# Minibinder substitutions against 2-amino-4-hydroxy-6-hydroxymethyldihydropteridine pyrophosphokinase

Target, the enzyme from Pseudomonadota: MDVVGVLESVPFPVSAFVGLGANLGDPVCAVRHAVAELARIAVTRVERVSSLYRTTPVDAAGPDFINAVAEVRTALPALDLLAALHEIEHRSHRVRTYRNAPRTLDLDLLLYADTALALPGLVVPHPRMWERAFVLIPLAEIAPEKVSNSLMEAVASQAVCRVGSAESVSTPEAG

Starting binder: MSERDRENAKLLMKMARKRYGPVPRSLLVEILSSFFGEEFTEEDVEEFLASLSEEEYEEVMRRN

The two are predicted to dock like this:
């Protein structure tokens, strides 16, 4: 008998939501590629993906962000899913090796089933998701039951613009 | 069933066995149906298990 660690007791498979963001290089391509990489995670399927959204920094010197949210079905425990997300980010950054280089792709674990976890390196629901229009708007597109009207009103002043599909128009990669 | 689906099904069964010990076919049916988003039957599970090589079957159904 193998005992799964205490942190892995949530029944599987479950739904989880992943926030995707990029602002350097070709951020549309980076987000689209990341969605394809989510589909390659073991015992994980992509169920739904939002459109791409753009946020223009008002006072920053950086380029616009491209954001999306994906829902996955996964049998991975939350920490293992997080590790898989970190591996995708790492592969995206391989060619940029100097210290403190800006990251070109951010993947955040937003929600994992209906659980609340507060572990070293992992907090779900993601603590800052509820104040971010670039998370809530794409999330409401694919899972409106997760975002109340009051949450949407609270972020209404943040400018977020839908700009396209998160999936390639060409043949999808084999899973 | 695609090669990726086949590999995921093997992993799901192995994970279920590690977590729950010996599992009835009905629990495997529920897990696979939930993951793939389609209705599986016990016959589907038996067909899948029958398609495995001896080595694969041992890996998935390993005695404890």

All structures and binding outcomes here were predicted by computer, not measured.

## Helix 1 and the neighboring helix 2 contacts

Design 1 made R4S and R19Y in the starting binder, the initial reference. In helix 1, R4 had packed against target R40 and hydrogen-bonded to the backbone of target A39, R40 and I41, while R19 had bonded to the backbone of target E8 and V10. Predicted binding was weaker, and no reliable pose emerged. Neither replacement can reproduce arginine's array of hydrogen-bond donors, though their effects could not be separated.

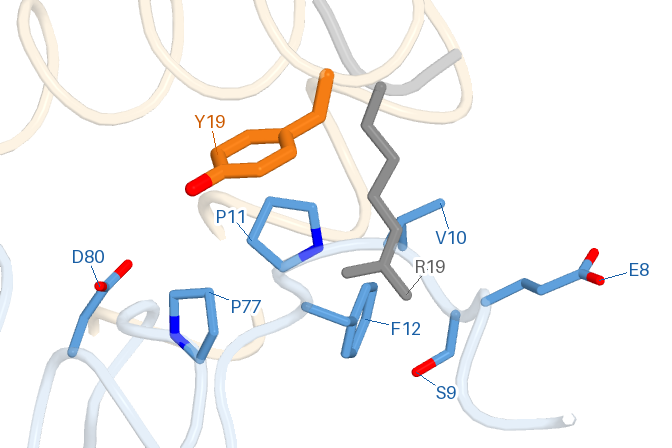
R19Y near target E8, V10 and F12, with the old side chain gray, the new one orange and target residues blue. The close-ups each come from a single predicted structure, whose polar contacts are dashed; the description keeps to bonds found in a majority of the models.

Design 2 tried R19H alone, replacing the arginine that reached the backbone of target E8 and V10. Predicted affinity was essentially unchanged, so the reference stayed. Histidine rested against target P11 instead, suggesting that those hydrogen bonds were dispensable here.

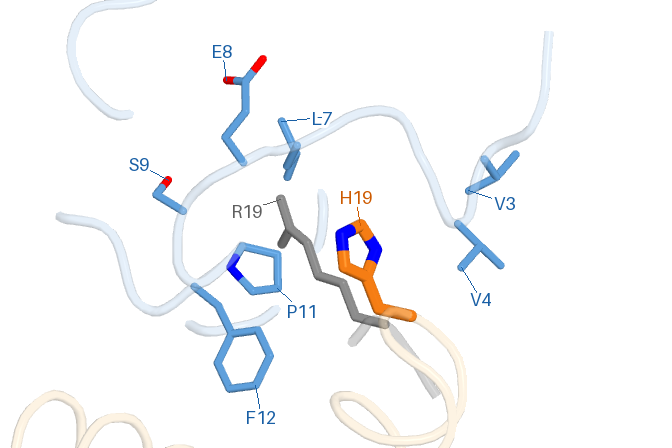
R19H beside target E8, P11 and F12.

Design 3 introduced M15Y, where methionine had touched target V43 and A75. This was expected to make little difference and was not kept. Tyrosine added contacts with target L76 and P77, but binder S34 lost target P13, perhaps offsetting the gain.

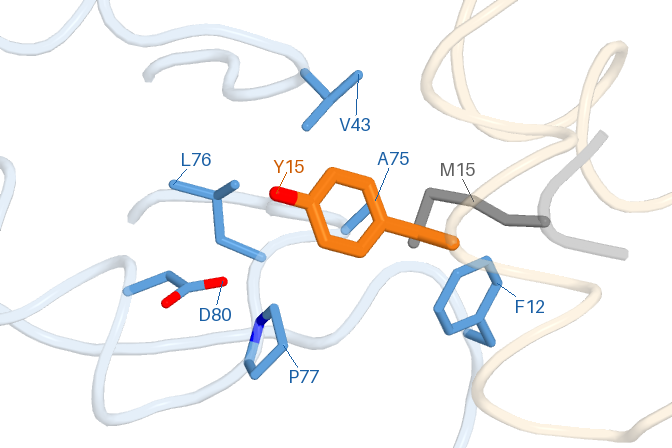
M15Y among target V43, A75, L76 and P77.

Design 4 combined R4E with A16L. R4 had bonded to the target's A39–I41 backbone, and A16 had only grazed target F12. Predicted affinity fell sharply, with no dependable pose, and the pair was dropped. Glutamate cannot donate hydrogen bonds to backbone carbonyls, a plausible cause, although the larger leucine may also have crowded the site.

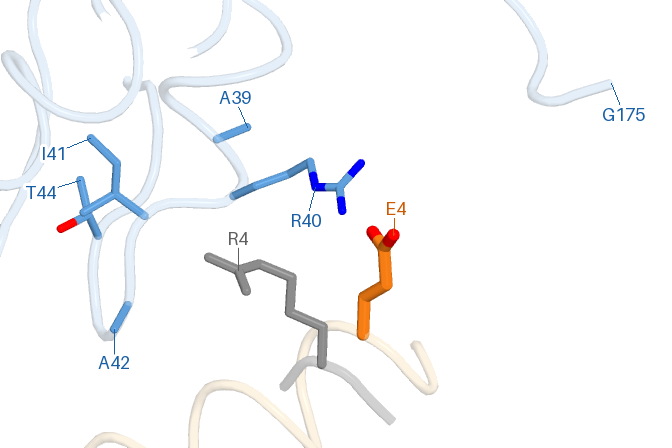
R4E next to target A39, R40 and I41.

Design 5 carried F35V and F36W in helix 2. F35 had lain against target P13, V43, T44 and R45, and both phenylalanines had made backbone hydrogen bonds to R45. The variant was expected to be a much weaker binder and was set aside. It could not be placed with confidence. Valine, short and poorly suited to helices, or the bulkier tryptophan may have disturbed the helix end.

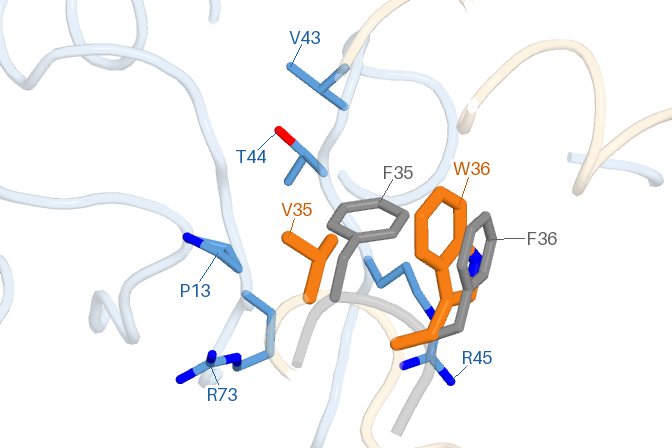
F35V and F36W laid onto the earlier design's pose, near target P13, V43, T44 and R45.

Design 6 grouped R4E, M15A and S34G. Besides R4's bonds to the target's A39–I41 backbone, these positions had supplied M15's contact with target V43 and A75, and S34's contact with target P13 and hydrogen bond to target R73. Together they were expected to hurt badly, and none was kept. No trustworthy pose was found, probably because several contacts were stripped at once.

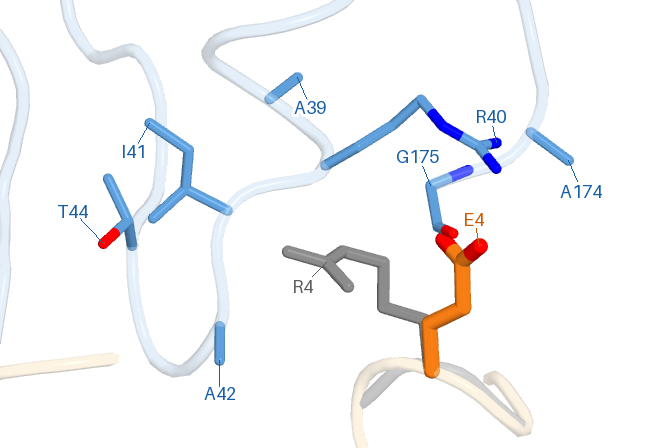
R4E laid onto the earlier design's pose, beside target A39, R40 and I41.

Design 7 tested M15E at the methionine lying on target V43 and A75. Predicted binding weakened, the pose was uncertain, and methionine stayed. Since tyrosine had been tolerated, the likely problem was putting a charge against a nonpolar patch.

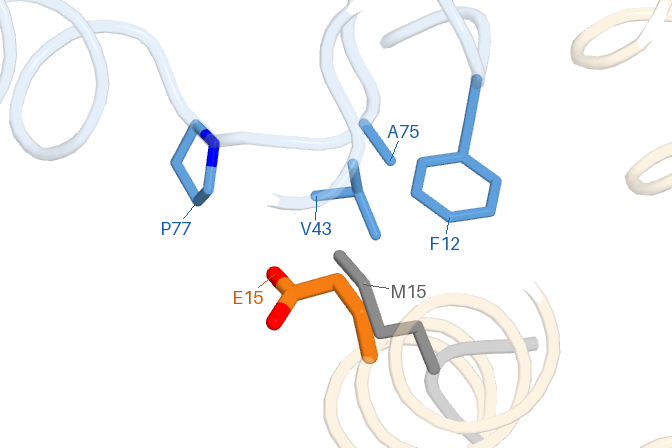
M15E near target F12, V43, A75 and P77.

## Around the target's F12–P13 loop

Design 8 paired Y20F with S34I. Y20 had only brushed target F12, while S34 had touched target P13 and bonded to target R73. Predicted affinity rose, and this became the reference. Binder F20 packed against target V3, L7 and F12, and I34 against target P13 and R73. Both substitutions removed a hydroxyl, so better nonpolar contact may have outweighed the lost hydrogen bond.

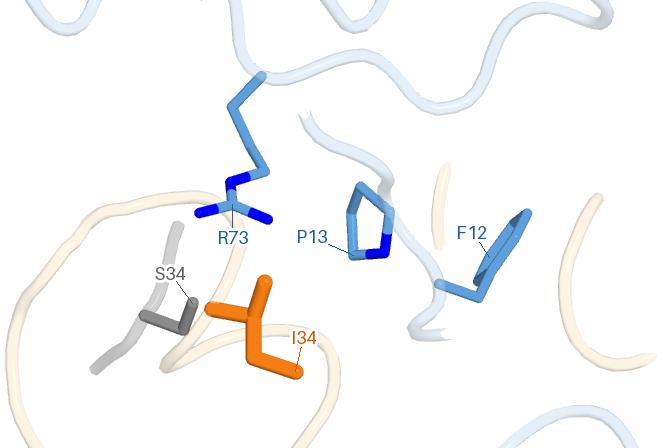
S34I beside target F12, P13 and R73.

Design 9 revisited R19H, with the arginine now lying against target F12. This time predicted binding was weaker, so R19 remained. Histidine touched target P11 and F12, and binder F20 gained P11, but binder F20 and L27 both lost target L7. The substitution's cost apparently depended on its neighbors.

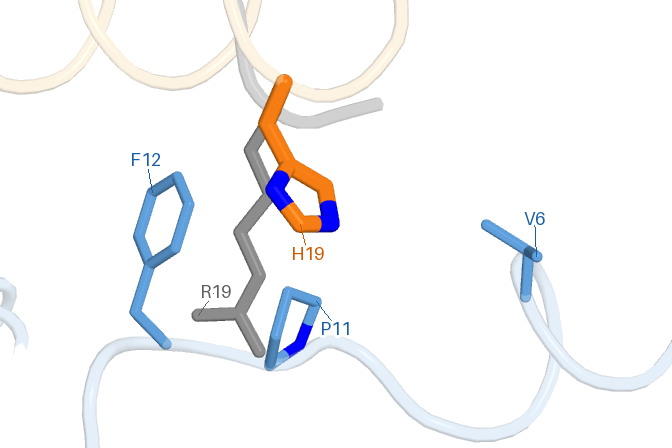
R19H near target V6, P11 and F12.

## Helix 4

Design 10 made R62Y, at a position with no consistent target contact. It was expected to help and was adopted into the reference. Tyrosine made no lasting contact either, although binder L27 now touched target V6. The contacts did not really explain the gain, which may have been indirect.

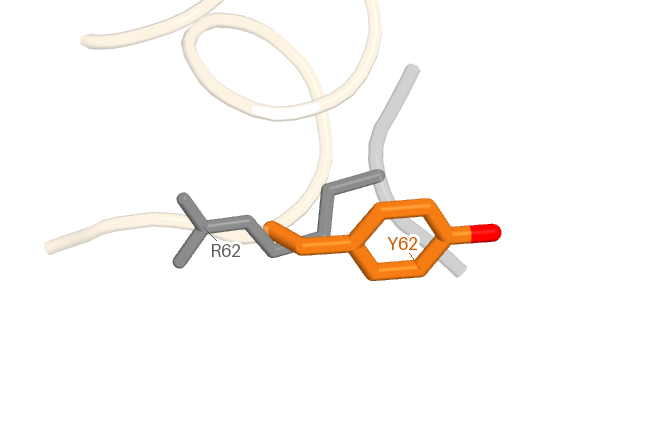
R62Y, with no target residue close enough to be drawn.

## The target's V43–R45 stretch and its surroundings

Design 11 brought together L11E, F35R and F36H. L11 had rested on target V43, F35 had covered target P13 and V43 through R45, and F36 had only skimmed R45. Predicted affinity dropped steeply, and all three were discarded. No convincing pose formed. Charges at two nonpolar contacts, one beside the target's positive R45, were a likely cause.

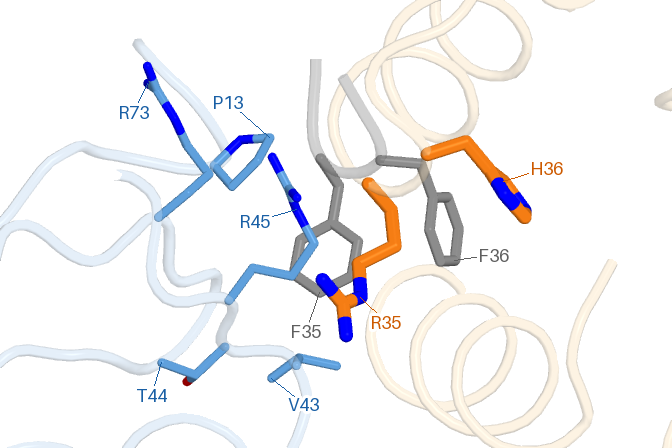
F35R and F36H laid onto the earlier design's pose, near target P13, V43 and R45.

Design 12 combined I31A, F35L and G37D. I31 had touched target L7 and F12, F35 had spanned target P13 and V43 through R45, and G37, in the following loop, had grazed R45. Predicted binding was stronger, making this the new reference.

Binder A31 kept target F12, L35 kept target V43, T44 and the backbone bond to R45, and D37 packed against R45. Elsewhere, binder M15 gained target P77, A16 settled on target F12, and I34 made a backbone bond to target R45. Binder R4, M15 and F20 lost target I41, V43 and V6, respectively. Smaller side chains may have let the binder reseat, and aspartate complements arginine's charge, but no substitution could be credited alone.

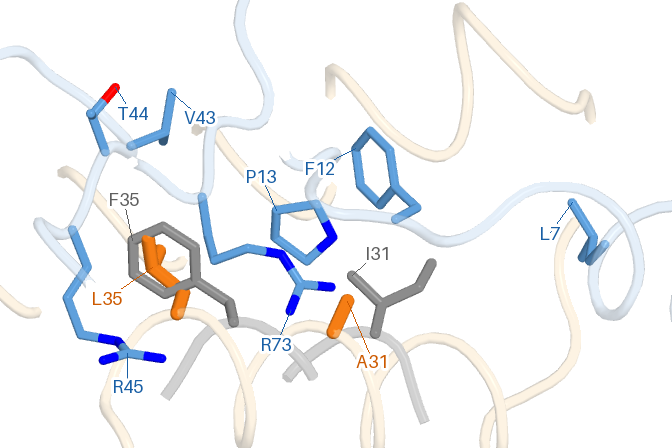
F35L and I31A near target F12, P13, V43 and T44.

Design 13 made M15Y, V23Q and F36M. M15 had packed against target A75, L76 and P77, loop residue V23 had no regular target contact, and F36 had just brushed target R45. The set was expected to hurt and was not retained. Tyrosine added target V43 and binder R4 regained target I41, while Q23 and M36 made no new contacts. The contacts therefore left the decline unexplained.

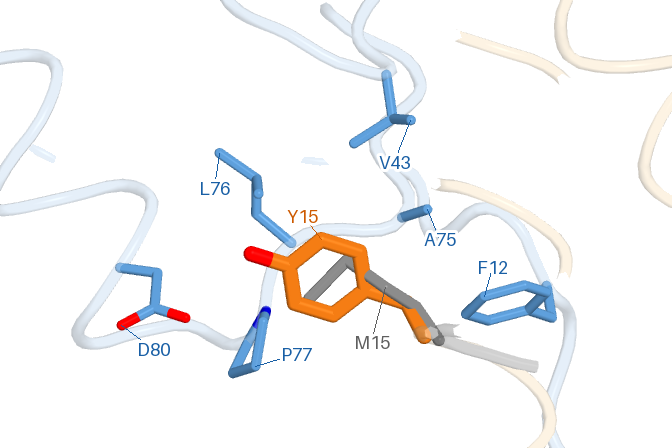
M15Y among target V43, A75, L76 and P77.

Design 14 tested L35Y, where leucine had touched target V43 and T44 and made a backbone bond to target R45. Predicted binding was far weaker, so leucine stayed. Tyrosine packed against target P13 and V43 through R45 but lacked that bond. Binder R4 also lost its bond to target R40, M15 lost target P77, and D37 lost target R45. Phenylalanine had fitted earlier, so the hydroxyl, or a ring in this altered interface, may have displaced the binder.

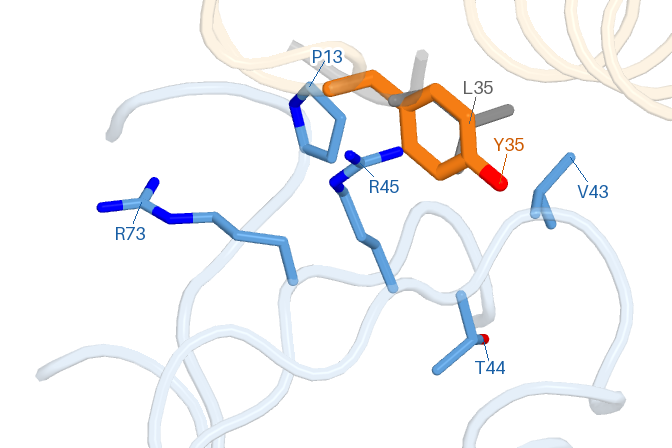
L35Y beside target P13, V43, T44 and R45.

Design 15 carried F20H, I34Y and D37Y. F20 had touched target F12, I34 had touched target P13 and R73 and bonded to R45, and D37 had lain against R45. Predicted affinity fell heavily, no reliable pose appeared, and the reference was unchanged. Added polarity near target F12, extra bulk and the lost negative charge could all have contributed.

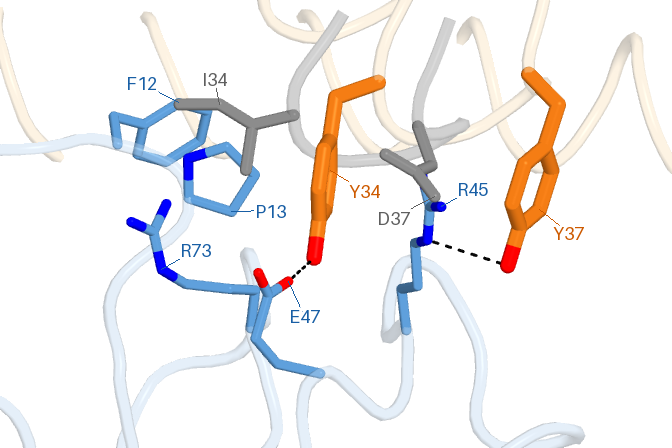
I34Y and D37Y near target P13, R45 and R73.

## Helix 1 and the packing beside it

Design 16 paired R4K with R19H. R4 had bonded to the backbone of target A39 and R40 and packed against R40, while R19 had touched target F12. This was expected to be a far weaker binder and was rejected. Lysine kept only the bond to target A39, and histidine merely grazed target P77. Positive charge alone may not have sufficed at position 4, though R19H had already been costly in design 9.

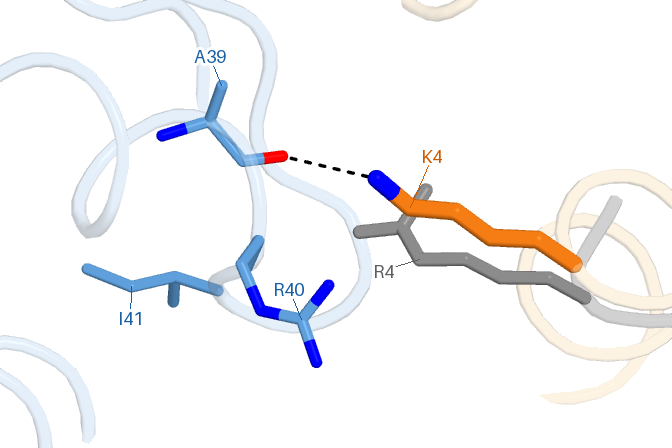
R4K next to target A39, R40 and I41.

Design 17 made L12F, replacing a leucine that had sat against target F12 and P13. It was expected to hurt substantially, so leucine was kept. The new ring touched target P11 and A75 instead. Binder M15 lost target A75 and P77, R4 traded its bond to target R40 for one to I41, and L35 gained target P13. The ring was probably too large for leucine's place and intruded on methionine's.

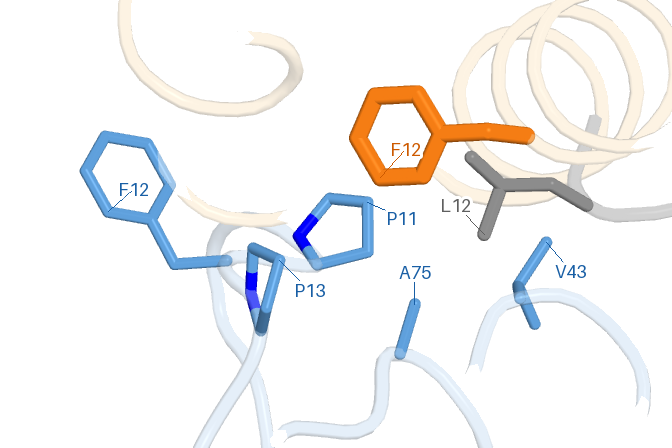
L12F among target P11, F12, P13 and A75.

Design 18 combined N8R, L27I and L35F. N8 had touched target V43 and bonded to its backbone, L27 no longer had a steady target contact, and L35 had contacted target V43 through R45. Predicted binding was much weaker, with no credible pose, and the reference stood. Arginine may have been too long to make asparagine's bond, or the ring may no longer have fitted at position 35.

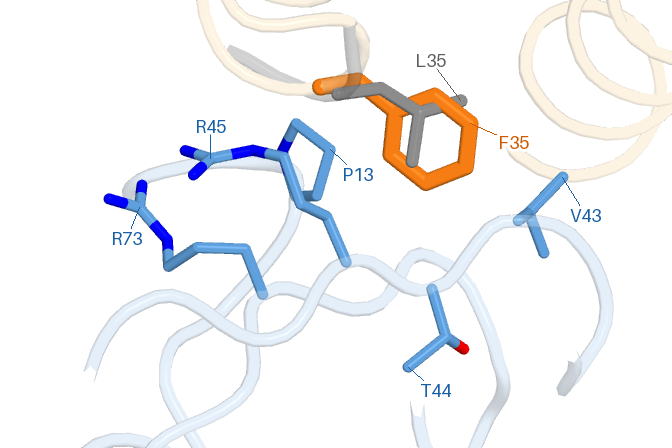
L35F laid onto the earlier design's pose, near target P13, V43, T44 and R45.

## The whole interface

The best binder was design 12, carrying Y20F, I31A, S34I, F35L, G37D and R62Y. Its predicted binding was far stronger than the starting binder's, and its interface was modelled with confidence.

Final binder: MSERDRENAKLLMKMARKRFGPVPRSLLVEALSILFDEEFTEEDVEEFLASLSEEEYEEVMYRN

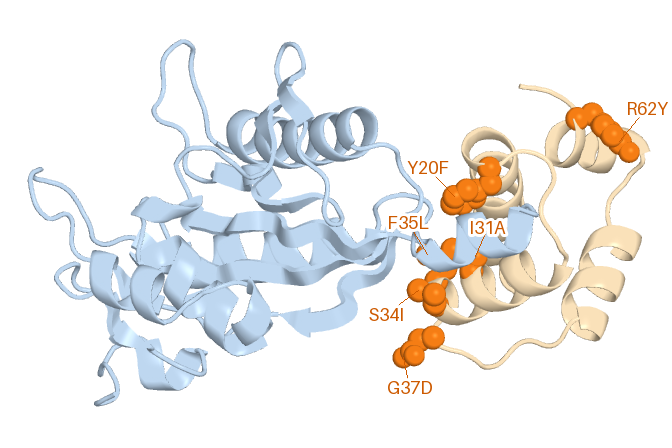
The final complex, with the target pale blue, the binder pale orange and side chains that differ from the start as orange spheres.

The predictions favored hydrogen bonds to the target's backbone alongside snug nonpolar packing. Binder R4 supplied donors to target A39 and R40, and N8 bonded to target V43. Neither was substituted alone, but every design changing them had weaker predicted binding.

Nonpolar contact came from binder L11 and L35 on target V43, L12 and I34 on target P13, and an uncharged M15 on target A75–P77. Binder L12, A16, F20, A31 and the long R19 surrounded target F12. At target R45, the favored arrangement was backbone bonds from binder residues 34 and 35, with acidic D37 alongside. Y62 was favored for unclear reasons.

The predictions argued against charges on the nonpolar patches, phenylalanine at binder position 12, tyrosine at 35, and histidine at 19 once F20 and I34 were present.